Student: The target is the DUF4351 domain-containing protein from Chamaesiphon sp.

Target sequence: MNLSPLYLEQIDIATQKGRNEEGKSLMIRMLTRKLGKLDADSIELINSLSLESIESLGDALLDFNTTDDLTAWLDKSLSGIQ

Starting nanobody sequence: QVQLVESGGGLVQTGGSLRLSCAASGRTDSIKMIGWFRQAPGKEREFVSSIIWGTGVAFYANSVKGRFTISRDNAKNTVYLQMNSLKAEDTAVYYCAANTRGVHRFRRPERYDYWGQGTQVTVSS

Backbone model:
């Protein structure tokens, strides 16, 4: 499934309204539809993201093609290299 | 090169507490995540807990949630594992490990490229 600008706007709106947990849940579902099943560690890492990082992930996922793109993004975002 | 030294193991009664330490030295600027693993006799090494070095965000195996707490002291390059409400099933050699490549698949021992020598924890009734 290709994620449209409308889906990204929905993620951004949820995050801006302080609904961080809803934004994480929606993000996981969108990533699963685009990339396939995510491993449990990736889901747990996504659930640890700050609001700002969830918004950045929403912008980046348009460019993802494989789960390797997601894991590379998570490593960069969560390892203190930003 | 990263070196890791565990300490704080010992013999403790069921319900007791221990605090393990993992002192990191060498190229500690390369560390992305520190994990604790344990290995009981005849069993494979299993994930216990981990902490993202830069952010302090922590993760736990289900079997230790609520009983163990991982924390870090970046000034001393040391990670701690506070183990409370210890049970006989917690008896194992505990290893700390460093992942210098990233944080994904953090429950998998093969993701960690440096390992300590281990410290024995024995829980008796």
């Amino acid at each position: 499934m290709n994620l449209s600008p409308l889906y990204l706007e929905q993620i951004d709106i949820a995050t801006q309204k302080g609904r961080n947990e809803e934004g994480k849940s929606l993000m996981i579902r969108m990533l699963t539809r685009k990339l396939g099943k995510l491993d449990a560690d990736s889901i747990e890492l996504i659930n640890s993201l700050s609001l700002e990082s969830i918004e950045s992930l929403g912008d980046a996922l348009l460019d993802f093609n494989t789960t390797d793109d997601l894991t590379a993004w998570l490593d960069k975002s969560l390892s203190g290299i930003q | 090169q990263v070196q890791l030294v565990e300490s704080g193991g010992g013999l403790v009664q069921t319900g007791g507490s221990l605090r393990l330490s993992c002192a990191a030295s060498g190229r500690t600027d390369s560390i992305k995540m520190i994990g604790w693993f344990r290995q009981a006799p005849g069993k494979e090494r299993e994930f216990v807990s981990s902490i993202i070095w830069g952010t302090g965000v922590a993760f736990y195996a289900n079997s230790v949630k609520g009983r163990f707490t991982i924390s870090r002291d970046n000034a001393k390059n040391t990670v701690y594992l506070q183990m409370n409400s210890l049970k006989a099933e917690d008896t194992a050699v505990y290893y700390c490990a460093a992942n210098t490549r990233g944080v994904h698949r953090f429950r998998r021992p093969e993701r960690y490229d440096y390992w300590g020598q281990g410290t024995q924890v024995t829980v008796s009734s």

Tutor: All structures and outcomes here are computed predictions, not experimental measurements.

Student: Numbering each chain sequentially, what does R107L in the binder's CDR3 do?

Tutor: It is expected to reduce affinity sharply. Arg107 forms salt bridges with the target's Asp41 and Glu44, and it also rests against Asp41 and makes a backbone hydrogen bond to it. With leucine, the binder cannot be placed reliably on the target. The likely cause is the loss of a positive charge facing two acidic side chains. The starting design remains the template, the best so far on which each mutant is built.

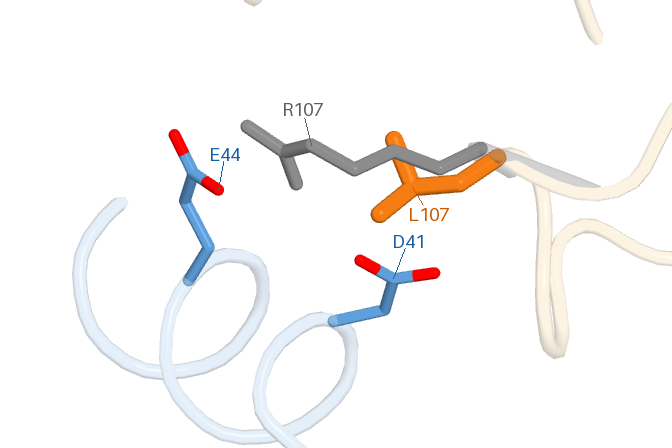
R107L is overlaid on the template's pose beside target Asp41 and Glu44, with the old side chain gray, the new one orange and target residues blue. The close-ups each come from a single predicted structure, whose polar contacts are dashed; the text follows the consensus of the predictions, so the two can differ.

Student: What about R107S at the same position?

Tutor: This is predicted to be very harmful too, and again no dependable complex emerges. Serine can form hydrogen bonds, but it is short and uncharged, so polarity alone apparently cannot replace arginine's salt bridges. Arg107 stays.

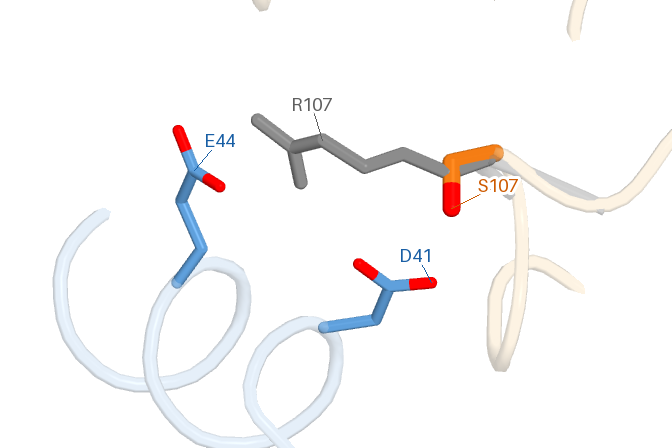
R107S is overlaid on the template's pose, with target Asp41 and Glu44.

Student: How does F59H in CDR2 fare?

Tutor: The calculation strongly disfavors it. Phe59 lies against Glu44, Leu45 and Ser48 on a target helix, whereas the histidine mutant has no trustworthy binding arrangement. Histidine keeps a flat ring but is smaller and more polar, which probably makes it a poor cover for the nonpolar Leu45. The template keeps Phe59.

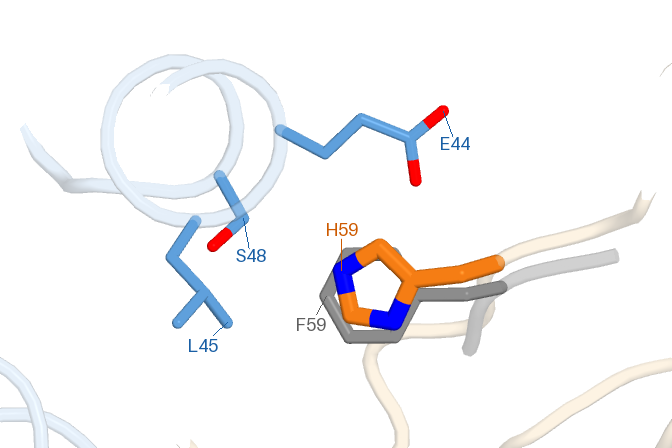
F59H is shown with target Glu44, Leu45 and Ser48.

Student: And R105F in CDR3?

Tutor: On this template it is expected to hurt. Arg105 only grazes the target's Asp39 and Asp41. Phe105 makes a backbone hydrogen bond to Asp41, but its ring finds no firm contact, and its neighbors rearrange. Binder His104 gives up a hydrogen bond and its packing with target Asp75, instead touching Asp41 and hydrogen bonding to Ser42. Binder Val103 gains contact with Ser79, while Arg107 stops resting against Asp41. The losses seem to outweigh the gains, and the change is dropped.

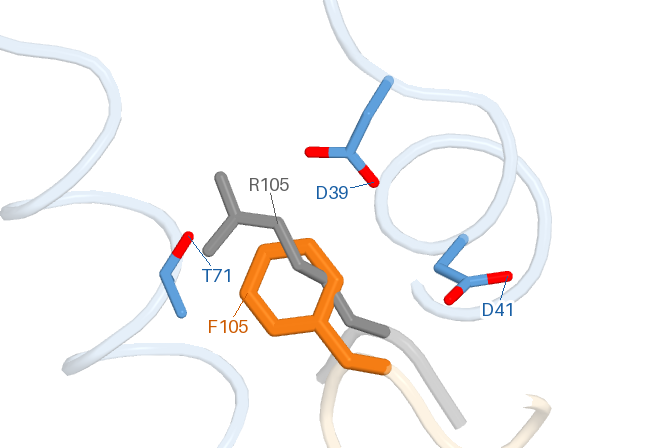
R105F is shown with target Asp39, Asp41 and Thr71.

Student: What happens with V57I in CDR2?

Tutor: That change is expected to enhance affinity. Val57 hardly reaches the target's Ser48, while isoleucine settles against it. Both side chains are nonpolar and branch near the backbone, so the extra carbon plausibly closes a gap without disturbing anything else. The template now carries V57I.

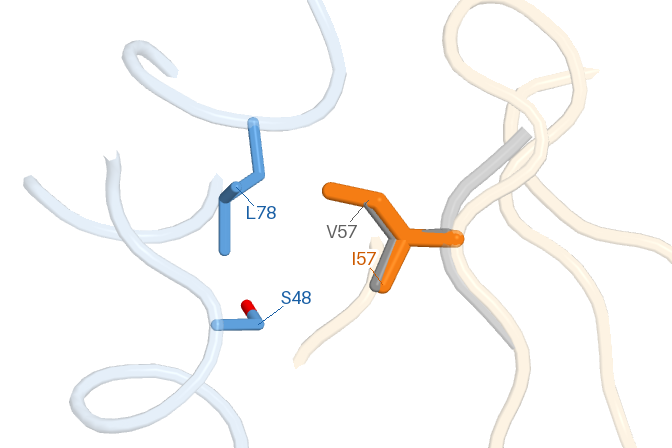
V57I is shown with target Ser48 and Leu78.

Student: What does R105G do to that template?

Tutor: It is predicted to be harmless, with no real gain. Arg105 has only glancing contact with the target's Asp39, Asp41 and Asp68, and glycine just brushes Asp41. Unlike Arg107, this arginine seems to contribute little here, despite the acidic residues nearby. The template is unchanged.

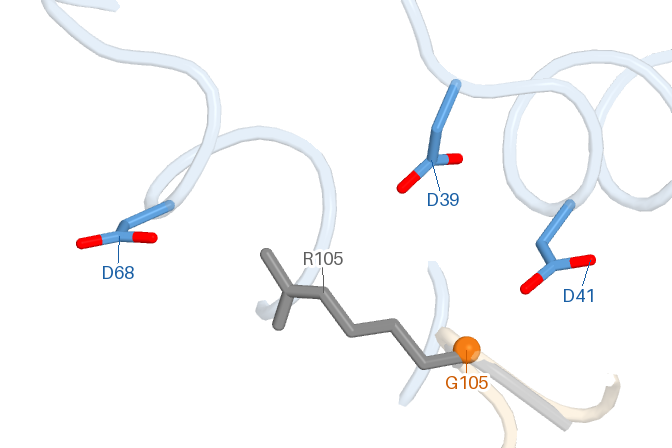
R105G is shown with target Asp39, Asp41 and Asp68.

Student: How about G102R, also in CDR3?

Tutor: It is expected to hurt badly. Gly102 sits at the edge of contact with the target's Asp75 and Ser79, and the arginine mutant yields no reliable complex. Such faint contacts do not explain the loss. There may be no room for a long side chain, or the loop may need a backbone shape that glycine adopts most easily. Gly102 stays.

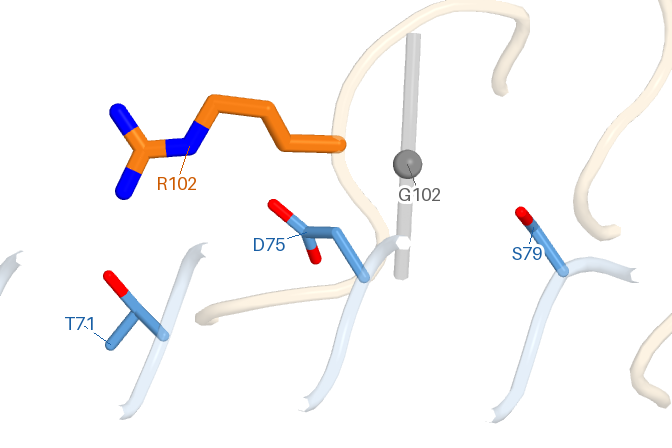
G102R is shown with target Thr71, Asp75 and Ser79.

Student: What comes of T55L+H104T, which changes both CDR2 and CDR3?

Tutor: The pair is favored by the calculation. Thr55 scarcely meets the target's Leu78, whereas Leu55 makes a nonpolar contact with it. Thr104 keeps histidine's contacts with target Thr71 and Asp75, including the hydrogen bonding to Asp75, and adds Leu45 and Leu74. Threonine's hydroxyl and methyl groups may suit this mixed polar and nonpolar patch. Elsewhere, binder Arg105 and Arg111 gain salt bridges to Asp68 and Asp75, respectively. This mutant cannot tell us which change deserves the credit, and both join V57I in the template.

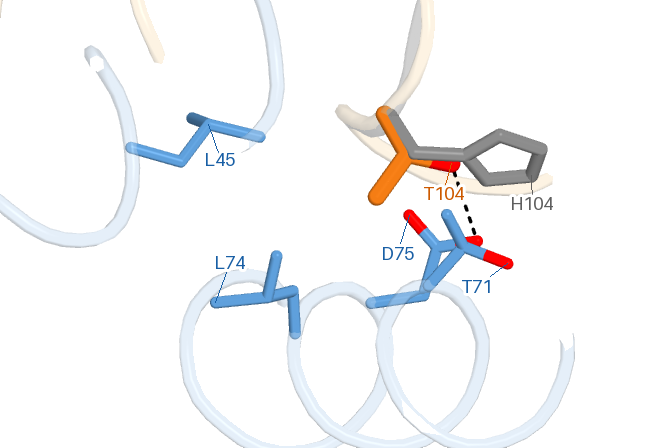
H104T is shown with target Leu45, Thr71, Leu74 and Asp75.

Student: And L55N+G102V?

Tutor: Together they are predicted to be very harmful. The polar Asn55 lies against the target's Ile81 instead of Leu78, and Val102 presses on Asp75, which glycine only skimmed. Binder Val103 loses its contact with Leu45, and Arg111 loses its salt bridge to Asp75. Either uncovering Leu78 or crowding CDR3 could be responsible, or both. Neither change is kept.

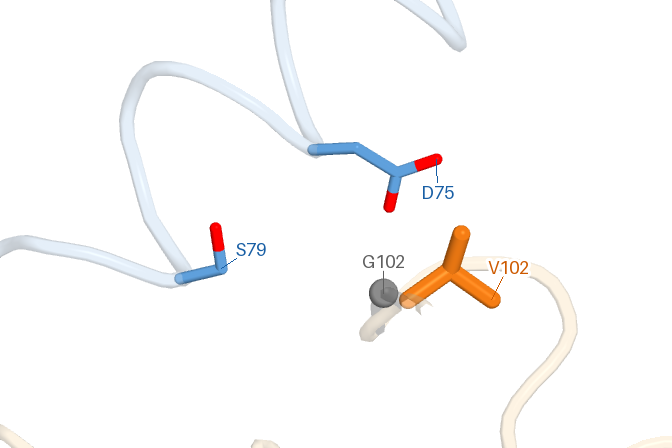
G102V is shown with target Asp75 and Ser79.

Student: What is the prediction for L55Y+F106Y?

Tutor: This mutant is expected to reduce affinity. Tyr55 still meets the target's Leu78. In CDR3, Tyr106 retains phenylalanine's backbone hydrogen bond to target Asp41 and its packing with Asp41 and Leu45, but loses Glu44. The added hydroxyl may shift the ring, or tyrosine may fit position 55 less well than leucine. The two effects cannot be separated, and the template stays as it is.

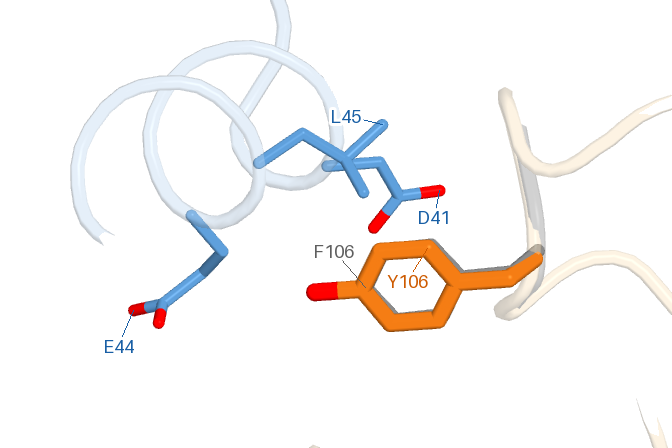
F106Y is shown with target Asp41, Glu44 and Leu45.

Student: What does R105F do on the current template?

Tutor: Here it is predicted to be helpful. Arg105's salt bridge to target Asp68 disappears, as does the one from binder Arg111 to Asp75, but the phenylalanine now lies against the target's Asp39 and Thr71. It lacked that packing in the starting design, where the same change was disfavored. Having threonine next door at 104 is a plausible reason, although positions 55 and 57 also differ. A change's value can depend on the rest of the binder, and this time R105F enters the template.

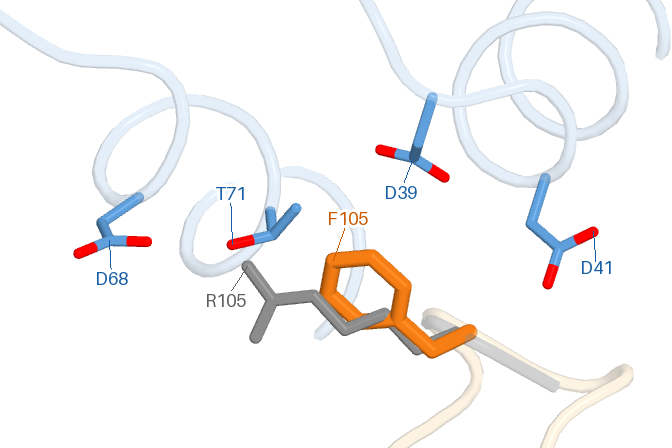
R105F is shown with target Asp39, Asp41, Asp68 and Thr71.

Student: How does R107P turn out?

Tutor: It is heavily disfavored by the calculation, which finds no convincing way to seat the binder. Proline has no charge to pair with the target's Asp41 and Glu44. It also restricts the backbone and lacks an amide hydrogen to donate, but leucine and serine fare badly too, so the missing arginine side chain is the simplest shared explanation. Arg107 is retained.

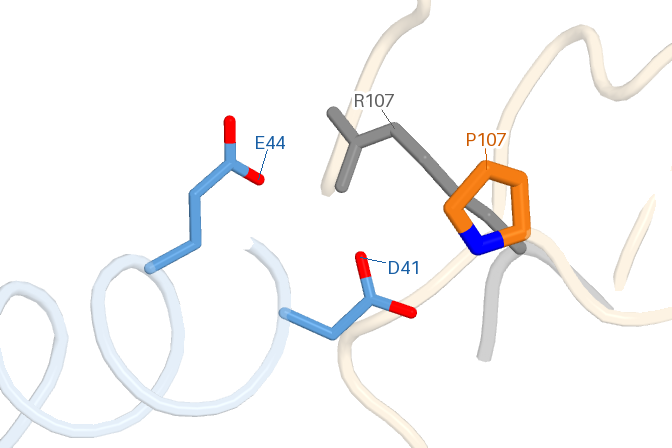
R107P is overlaid on the template's pose, with target Asp41 and Glu44.

Student: What about F105G?

Tutor: That is expected to hurt. Glycine gives up the packing with the target's Asp39 and Thr71 and only brushes Asp41, while binder Arg107 loses its backbone hydrogen bond to Asp41. Glycine was harmless in place of a loosely engaged arginine, but here it replaces a ring that contacts the target and may also steady the loop. Phe105 stays.

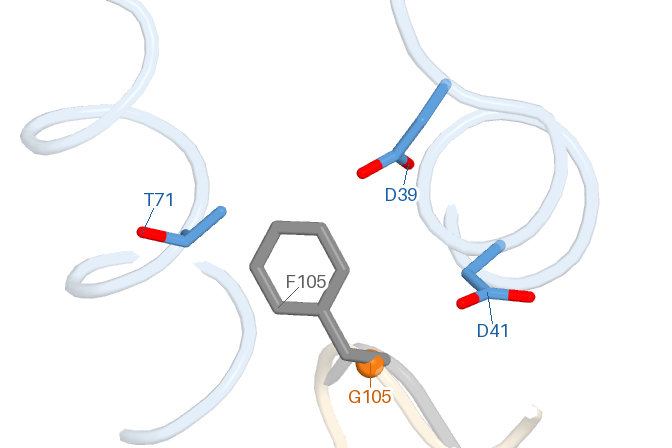
F105G is shown with target Asp39, Asp41 and Thr71.

Student: And T104H, which restores the starting residue?

Tutor: The reversal is expected to reduce affinity greatly. Histidine still touches the target's Leu45, Thr71 and Leu74 and keeps the backbone hydrogen bond to Asp75. However, it no longer packs with Asp75, and its other hydrogen bond moves from Asp75 to Ser42. Binder Phe105 also loses Thr71. The same switch to Ser42 appears in the first R105F mutant, which suggests that His104 and Phe105 are poor neighbors. This single change shows that Thr104 matters in the present template, which keeps it.

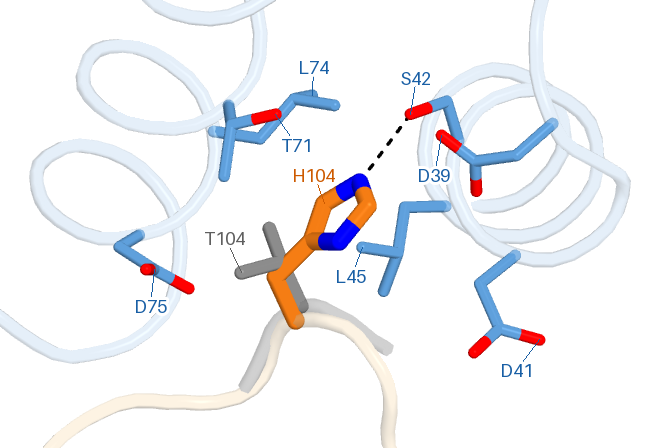
T104H is shown with target Asp39, Asp41, Ser42, Leu45, Thr71, Leu74 and Asp75.

Student: What does F106K do?

Tutor: It is predicted to be harmful. Lysine gains salt bridges to the target's Asp41 and Glu44, keeps the backbone hydrogen bond to Asp41, and still lies along Glu44 and Leu45. Binder Phe105 even adds a backbone hydrogen bond to Asp41. But position 106 no longer packs with Asp41, Val103 loses target Leu45, Thr104 loses target Leu74, and Arg107 loses its backbone hydrogen bond to Asp41. The ring probably supports the loop's fit in a way that new charge pairs cannot replace. Phe106 remains.

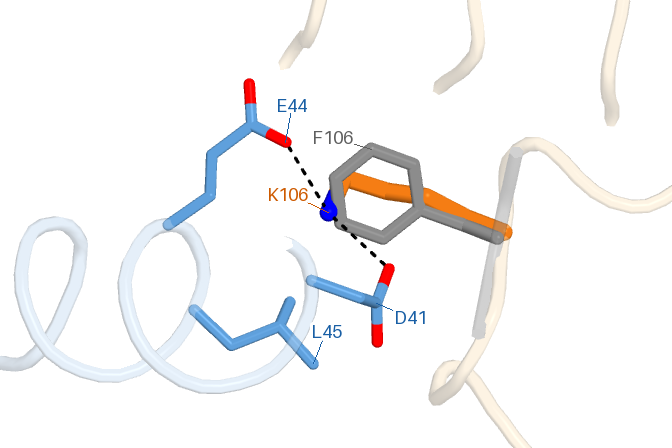
F106K is shown with target Asp41, Glu44 and Leu45.

Student: How does R101V in CDR3 fare?

Tutor: The calculation neither favors nor disfavors it. Arg101 only grazes the target's Ile81, and valine is similarly peripheral beside Ser79, so neither seems to contribute much. The change is not carried forward.

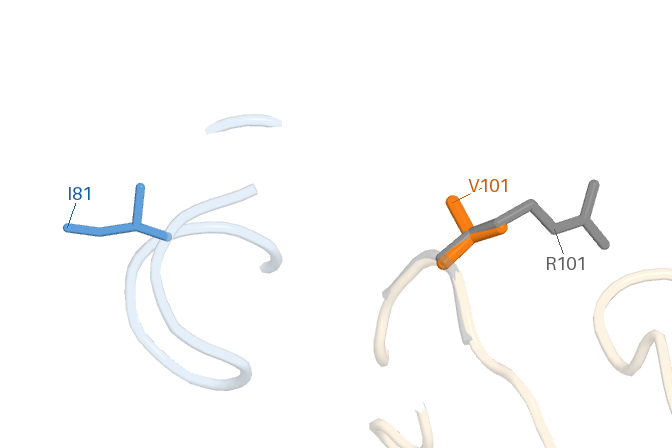
R101V is shown with target Ile81.

Student: Which design is best overall?

Tutor: The one carrying T55L+V57I+H104T+R105F. Together these changes are expected to enhance affinity greatly over the start, and the interface is predicted with confidence.

Final sequence: QVQLVESGGGLVQTGGSLRLSCAASGRTDSIKMIGWFRQAPGKEREFVSSIIWGLGIAFYANSVKGRFTISRDNAKNTVYLQMNSLKAEDTAVYYCAANTRGVTFFRRPERYDYWGQGTQVTVSS

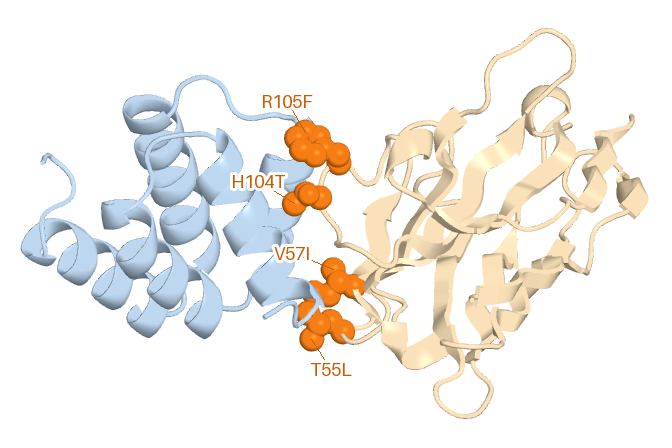
The whole final complex is shown with the target pale blue, the binder pale orange and the side chains that differ from the start as orange spheres.

Student: So what does this target want from a binder?

Tutor: The predictions favor close, largely nonpolar packing on its helices, with polar anchors at its acidic residues. CDR3 carries most of the interface. They favor arginine at 107 for target Asp41 and Glu44, phenylalanine at 106 over Asp41, Glu44 and Leu45, and a compact threonine at 104 that hydrogen bonds to Asp75 while touching Leu45, Thr71 and Leu74. Binder Val103 covers Leu45 and Leu78, and backbone hydrogen bonds tie the loop to Asp41 and Asp75. Phenylalanine at 105, against target Asp39 and Thr71, is favored once the other kept changes are present.

In CDR2, the favored design has nonpolar side chains: Phe59 against target Glu44, Leu45 and Ser48, Ile57 against Ser48, and Ile52 and Leu55 against Leu78, though Leu55's own contribution is never isolated. Lys32 in CDR1 rests on target Ser79 and Ile81.

The predictions argue against replacing Arg107, putting histidine at 59, pairing His104 with Phe105, or removing the final design's rings at 105 and 106, even for new salt bridges at 106. Light contact is no guarantee that a position is free to change: 101 tolerates valine, but 102 appears best left as glycine.